Target, a YdhG-like domain-containing protein: MSKSAYDHDPQSVTEFIRNLHPDFAALTEAIRTAVLETDTLVSEHIKWNSPAFFYNGDMKPFDPKEYKRDILVIHTRKNYALLVFPTGNIIDDRDGVLEGNYADGRRMIRLGSIADLNKNRIALQNVIKDWLAKVEQ

Starting design, a 78-residue minibinder: SEEVIERILELAEQGRQEAGLDLLVKAAGKQEDVINAFQAYYMDLSLGRYLDPDAVSEEEIEAARSEFVSKLEAAIAQ

This is the structural model for those sequences.
């Protein structure tokens, strides 16, 4: 197959961020950079009407209903960015940065500022690395 | 039909994402854009009503619902 629904699309994410209020745009861009720097196989597109990040390497076939490639999505809110990990329950969160206890497996990180991001940058990248280590190729 | 769409929406509001997705696929097939629109609606619904009303507004939930319904209707009509 030459193309999938998981094509790397940085232009769409850039355009989305450009249309945000400047304060949210700066925070969202900083988060985007930290996420992408975690691993070269982390790619981005717009999904669920928001900047979303996915694993763009080799993987077993999966049902489109499953979140098998989806790592996290950024929901920009009035007072914070909410990072949602659809299958966050699989992550060994050694730094204790993930919030939530949802039965569907969803976990979150709230980041209210670039200072919050910088304080939590390594923990964020560690949870993404742990998620990537569990991808079934 | 409108009955199937209403049932899918009812399942989402009950927190039954997998059941809603299964019925959606039976009604319209595995069309990724329709599945993604349902997932967006379900995510907004569950975050706004069960986590924090400041996380997602009722207006955002309704917009995601309307977009999902529109895509599902188009997919069924094909």
């Amino acid at each position: 197959m030459s193309k999938s629904a998981y094509d790397h699309d940085p232009q769409s994410v850039t355009e989305f961020i450009r249309n945000l209020h400047p304060d949210f745009a700066a925070l969202t861009e900083a988060i985007r950079t930290a996420v992408l720097e975690t691993d070269t196989l982390v790619s981005e597109h717009i999904k669920w009407n928001s900047p979303a990040f996915f694993y763009n390497g080799d993987m077993k076939p999966f049902d489109p209903k499953e979140y098998k490639r989806d790592i996290l999505v950024i929901h920009t809110r009035k007072n914070y960015a909410l990072l949602v990990f659809p299958t966050g329950n699989i992550i060994d969160d050694r730094d204790g940065v993930l919030e939530g206890n949802y039965a569907d497996g969803r976990r979150m990180i709230r980041l209210g500022s670039i200072a919050d991001l910088n304080k939590n940058r390594i923990a964020l990248q560690n949870v993404i690395k742990d998620w990537l280590a569990k991808v079934e190729q | 039909s409108e009955e199937v769409i209403e049932r899918i929406l009812e399942l989402a509001e009950q927190g039954r994402q997998e059941a809603g997705l299964d019925l959606l696929v039976k009604a319209a097939g595995k069309q990724e854009d329709v599945i993604n629109a349902f997932q967006a609606y379900y995510m907004d619904l569950s975050l706004g009503r069960y986590l924090d009303p400041d996380a997602v507004s009722e207006e955002e939930i309704e917009a995601a619902r309307s977009e999902f319904v529109s895509k599902l209707e188009a997919a069924i009509a094909q």

The site spans strands and loops of the target. At the start, the binder's second helix meets target Lys65 and Tyr67, its third helix runs across target Pro64, Trp48 and Leu82, and the following loop reaches target Arg77 and Tyr80. All structures and binding outcomes here are computed predictions, not measurements. Each candidate makes substitutions in the working design, the best binder so far.

Q: How is binding affected by Lys30Leu with Leu51Asp?

A: Positively, by prediction, and this becomes the working design. In the binder's loops, Leu30 gives up lysine's salt bridge to target Asp63 but still touches target Pro64, while Asp51 loses leucine's packing on target Met108. Elsewhere, binder Tyr42 gains a hydrogen bond to target Asp104. The benefit may be indirect, and neither substitution can be credited alone.

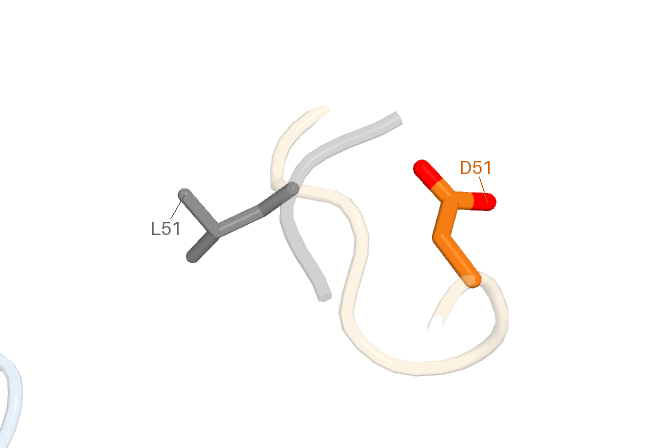
Leu51Asp, with the old binder overlaid on the new pose, the old side chain gray and the new orange; target residues, blue in close-ups, are too distant to appear here. The close-ups each come from a single predicted structure, whose polar contacts are dashed; some don't hold up in repeat predictions, and the text doesn't count them.

Q: Can you tell me how binding shifts, if at all, with Val56Ala?

A: It is predicted to shift upward, so Ala56 is kept. Valine had no steady contact from this loop position, and alanine only grazes target Arg77. Nearby, however, binder Asp54 gains hydrogen bonds to target Arg77 and Tyr80 and packs against target Leu82. A smaller side chain may let the loop settle closer.

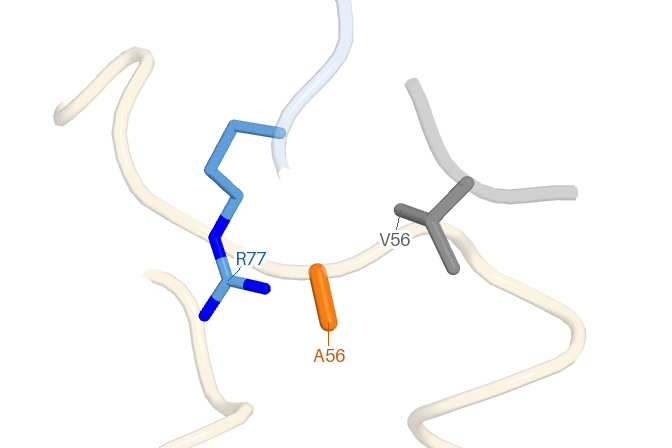
Val56Ala beside target Arg77, with the old binder overlaid on the new pose.

Q: How does Tyr50Ser stack up against the working design?

A: Far behind it in predicted binding. The loop tyrosine had no lasting target contact, and serine just brushes target Tyr102. Binder Tyr42 loses its hydrogen bond to target Asp104, but the contacts hardly explain so large a drop.

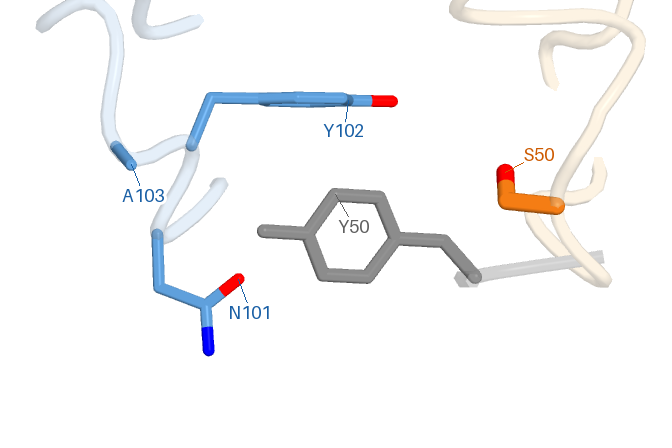
Tyr50Ser with target Asn101, Tyr102 and Ala103.

Q: Does a candidate with Leu30Lys, Tyr50Glu and Ala56Val outperform the working design?

A: No, it is expected to underperform badly. Lys30 restores the salt bridge to target Asp63, and Glu50 only skims target Tyr102. With Val56 back, binder Asp54 loses its hydrogen bonds to target Arg77 and Tyr80, fitting the idea that valine hinders this loop. Recovering a salt bridge need not improve the whole interface.

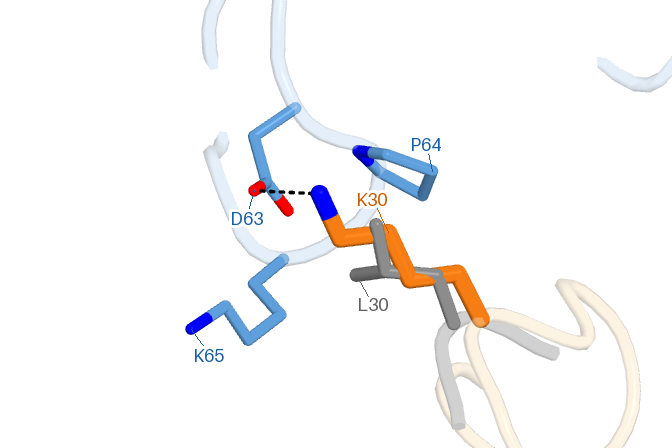
Leu30Lys with target Asp63, Pro64 and Lys65.

Q: How is binding affected by Leu45Val?

A: Positively, in the model, and Val45 joins the working design. Neither residue has a steady target contact from this third-helix position, but binder Leu47 gains packing on target Arg106. The shorter side chain may adjust how the helix sits.

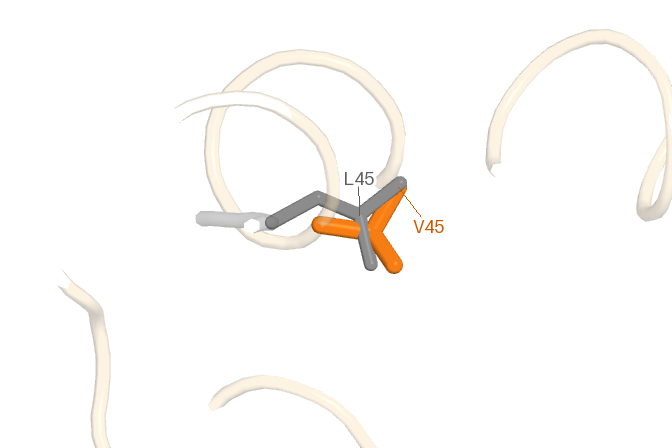
Leu45Val, with no target residue near enough to draw.

Q: How does binding shift, if at all, with Glu32Lys?

A: The prediction shifts sharply downward. Glu32, on the binder's third helix, rested against target Pro64, whereas lysine only grazes target Ala5 and Pro64. Looser packing or the reversed charge could be responsible, although no specific charge clash appears.

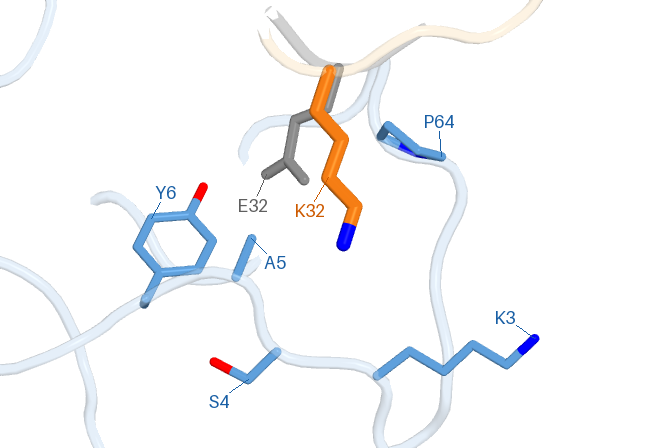
Glu32Lys with target Lys3, Ser4, Ala5, Tyr6 and Pro64.

Q: How do Glu2Asp and Arg49Asn together stack up against the working design?

A: Roughly level in predicted binding, so the working design stays. Binder position 2, in the first helix, and position 49, in the loop after the third, have no steady target contact before or after, which fits the small effect.

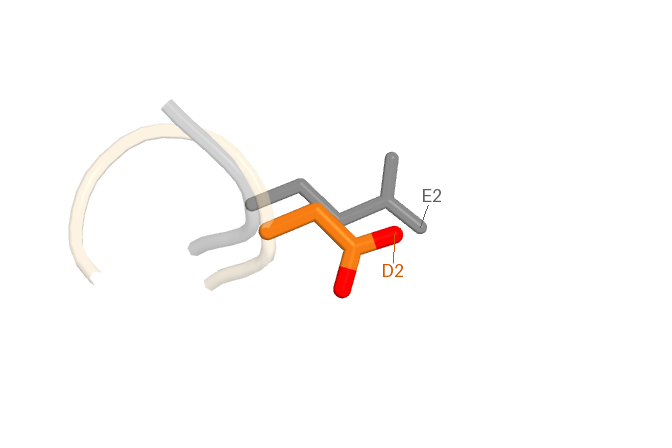
Glu2Asp, with no target residue near enough to draw.

Q: Does a candidate with Tyr42His, Ala56Lys and Glu60Lys outperform the working design?

A: No, it is predicted to underperform by a wide margin. On the third helix, His42 loses tyrosine's hydrogen bond and packing with target Asp104. Lys56 finds no steady partner. Lys60, on the fourth helix, hydrogen-bonds to target His75 but puts positive charge beside target Arg77. Lost contact and repulsion may both contribute.

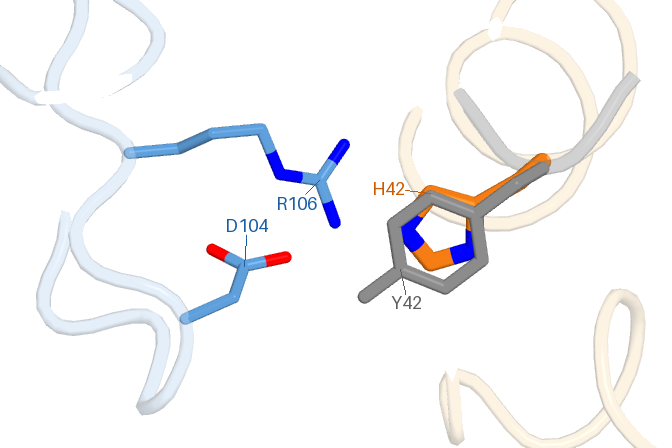
Tyr42His with target Asp104 and Arg106.

Q: How is binding affected by Ser46Thr, Arg49Asn and Pro53Glu?

A: Positively, as computed, and all three are carried forward. On the third helix, Thr46 keeps serine's hydrogen bond to target Arg106 and adds a backbone hydrogen bond to target Tyr102. Asn49 brushes that tyrosine, and Glu53 preserves proline's contacts with target Tyr80. Binder Tyr50 now lies along the target loop from Glu99 to Tyr102. The binder's loop may be better seated, though no one substitution can claim the gain.

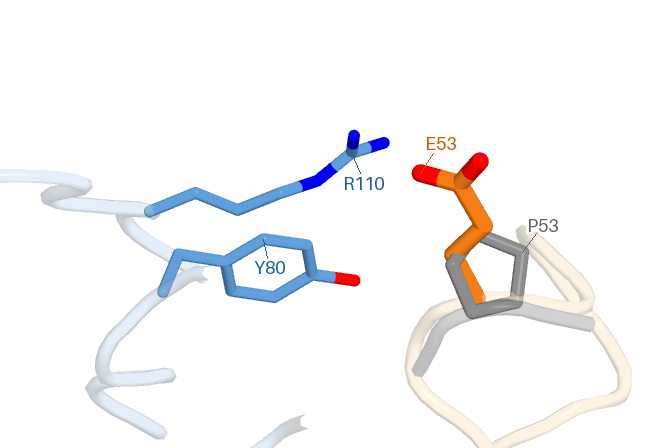
Pro53Glu with target Tyr80 and Arg110.

Q: Can you say how binding shifts with Met43Trp?

A: It shifts downward in the model. Met43, on the binder's third helix, nestled against target Trp48, Tyr67 and Pro86. Tryptophan keeps these and adds packing on target Val73, Val84 and Arg106, but binder Val25 and Leu30 lose their hold on target Lys65. The rigid, bulky ring may gain local contact at the expense of the neighboring patch.

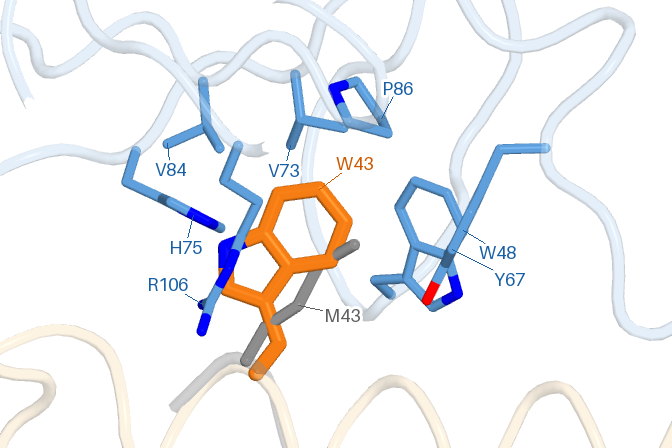
Met43Trp among target Trp48, Tyr67, Val73, His75, Val84, Pro86 and Arg106.

Q: How does a candidate with Tyr42Arg, Gly48Phe and Tyr50Leu stack up against the working design?

A: Far behind it, by prediction. Arg42 forms a salt bridge with target Asp104 but sits near the like charge of target Arg106. In the loop, Phe48 only skims target Tyr102, as glycine did. Leu50 rests on target Met108 and Arg110, abandoning the target's Glu99 to Tyr102 stretch. That loss and the repulsion are both plausible causes.

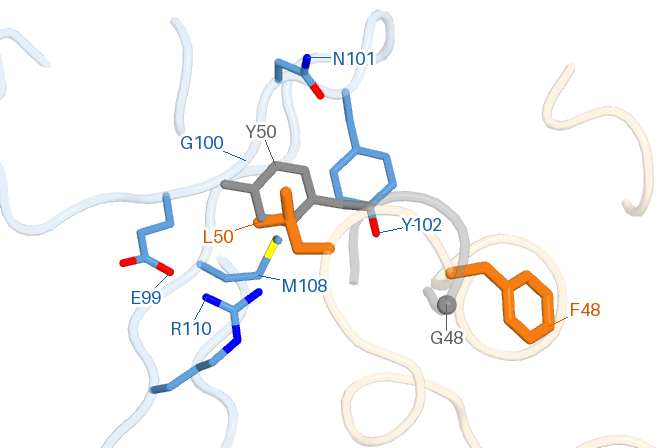
Tyr50Leu and Gly48Phe with target Glu99 through Tyr102, Met108 and Arg110.

Q: Does Thr46Asp with Ala56Phe outperform the working design?

A: No, its predicted binding is much weaker. Asp46 makes a salt bridge to target Arg106 but approaches the negative target Asp104 and loses the backbone bond to target Tyr102. Phe56 leans on target His75 and Arg77. The effects cannot be separated, but with opposite target charges so close together, a charged binder residue may struggle to suit both.

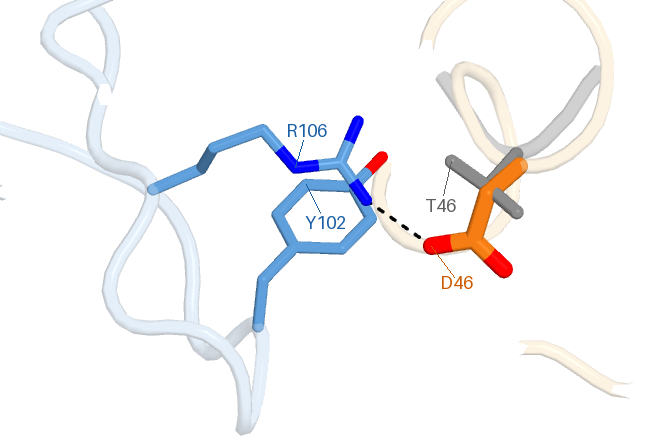
Thr46Asp with target Tyr102 and Arg106.

Q: How is binding affected by Leu47Phe with Asp54Ser?

A: It isn't, really, according to the prediction, and the working design stays. On the third helix, Phe47 extends leucine's packing on target Leu82 to target His75, Val84 and Met108. Ser54 loses aspartate's bonds to target Tyr80 and trades a salt bridge with target Arg110 for a hydrogen bond, while binder Glu53 picks up that bridge. Gains and losses may cancel.

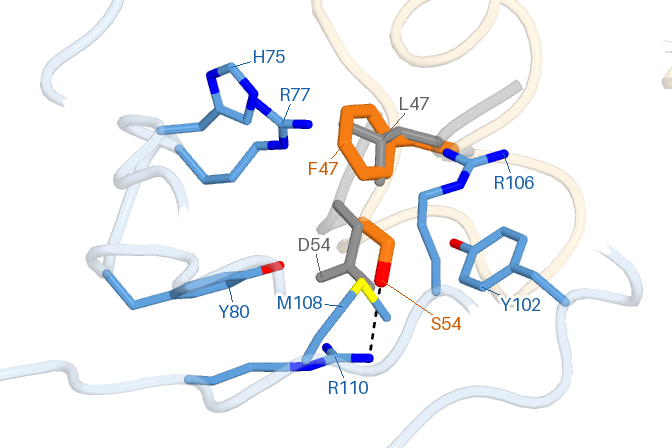
Leu47Phe and Asp54Ser with target His75, Arg77, Tyr80, Tyr102, Met108 and Arg110.

Q: How does binding shift, if at all, with Gln17Asp?

A: It is expected to shift downward. Gln17, on the binder's second helix, both hydrogen-bonded to and lay against target Tyr67. The shorter aspartate does neither and places negative charge near target Asp104, which together probably explain the decline.

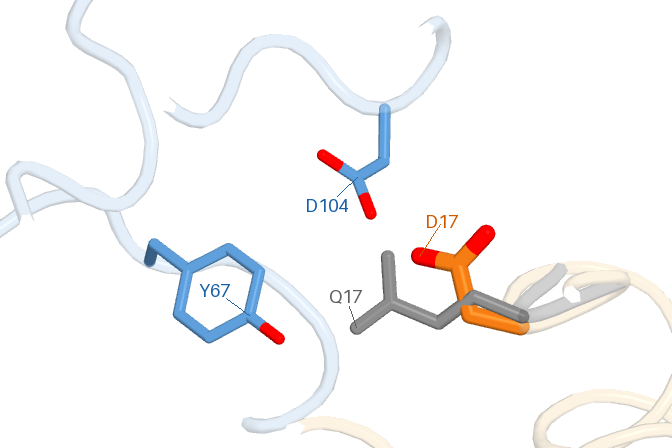
Gln17Asp with target Tyr67 and Asp104.

Q: How do Leu30Asn, Tyr50Glu and Ala63Gln together stack up against the working design?

A: Roughly level in the model, so they are not adopted. Asn30 keeps only target Pro64 as a partner, and Gln63, on the fourth helix, grazes target Asn49. Glu50 still lies along the target loop and hydrogen-bonds to the backbone of target Asn101 and Tyr102. In this setting, unlike its earlier one, glutamate seems able to do much of tyrosine's job.

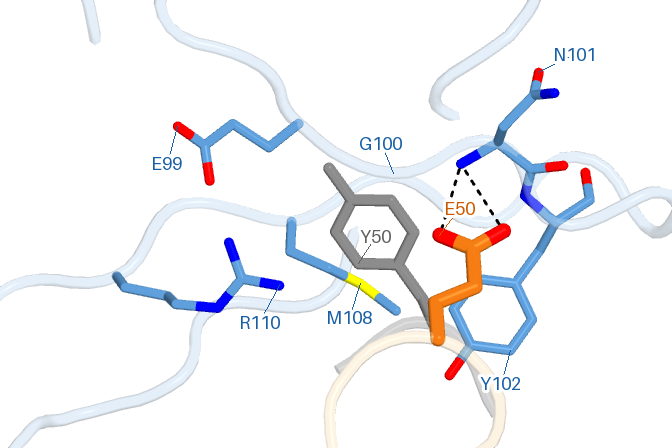
Tyr50Glu with target Glu99 through Tyr102, Met108 and Arg110.

Q: Does a candidate with Tyr50Asn, Asp54Ile and Ala56Tyr outperform the working design?

A: No, it is computed to underperform. Asn50 holds target Asn101 and Tyr102 but covers less of their loop. Nonpolar Ile54 loses the salt bridge to target Arg110 and the hydrogen bonds to target Tyr80. Tyr56 gains packing and a hydrogen bond with target His75, apparently too little to compensate.

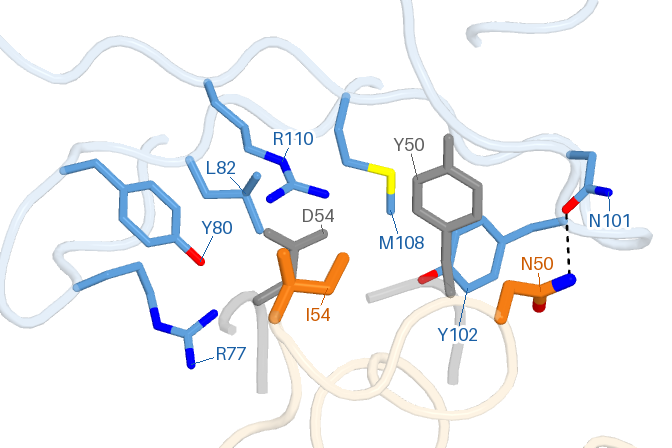
Asp54Ile and Tyr50Asn with target Arg77, Tyr80, Leu82, Asn101, Tyr102 and Arg110.

Q: How is binding affected by Leu30Tyr, Tyr42Met and Thr46Ile?

A: Very negatively, by prediction. This binder cannot be placed reliably on the target, so its contacts are unknown. Met42 and Ile46 lack the hydroxyls of the residues that hydrogen-bonded to target Asp104 and Arg106, and Tyr30 adds bulk where leucine met target Pro64, but any explanation is tentative.

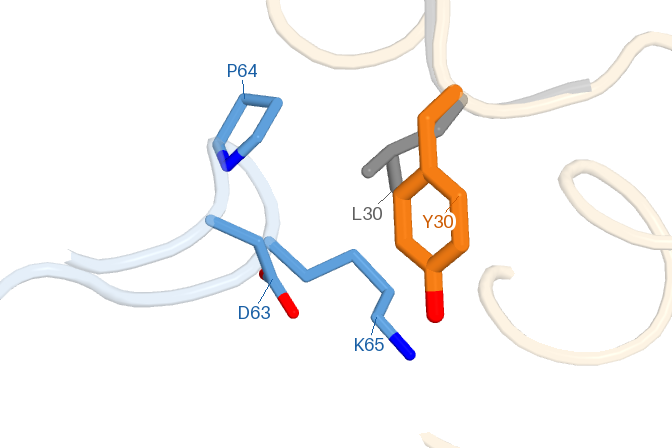
Leu30Tyr overlaid on the earlier design's pose, with target Asp63, Pro64 and Lys65.

The best design overall carries Lys30Leu, Leu45Val, Ser46Thr, Arg49Asn, Leu51Asp, Pro53Glu and Val56Ala. It is predicted to bind far better than the start, with a confidently modeled interface.

Final design: SEEVIERILELAEQGRQEAGLDLLVKAAGLQEDVINAFQAYYMDVTLGNYDDEDAASEEEIEAARSEFVSKLEAAIAQ

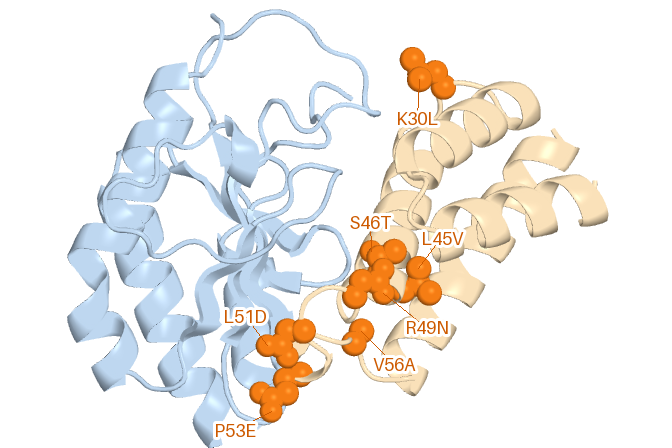
The final complex, target pale blue and binder pale orange, with side chains that differ from the start as orange spheres.

The predictions favor a binder whose third helix covers target Trp48, Tyr67 and Leu82 using Gln39, a flexible Met43 and a hydrophobic residue at 47. Binder Leu21, Val25, Leu30, Glu32 and Ile35 surround target Pro64 and Lys65, with binder Asp22 pairing with the lysine. Near target Asp104 and Arg106, the preference is for neutral hydrogen-bonding side chains: binder Gln17, Tyr42 and Thr46.

Beyond that helix, the predictions favor a residue at binder position 50 that can follow the target loop around Tyr102, as tyrosine does and glutamate sometimes can. Acidic binder residues meet the target's arginines, Asp51 and Asp54 at target Arg110 and Glu60 at target Arg77. The smaller binder residues Val45 and Ala56 each help despite little direct contact.

Substitutions to avoid, each predicted to weaken binding on its own, are Gln17Asp, Glu32Lys, Met43Trp and Tyr50Ser. Charges at binder positions 42 and 46 and lysine at 60 also look unfavorable, though they appear only in combination with other changes.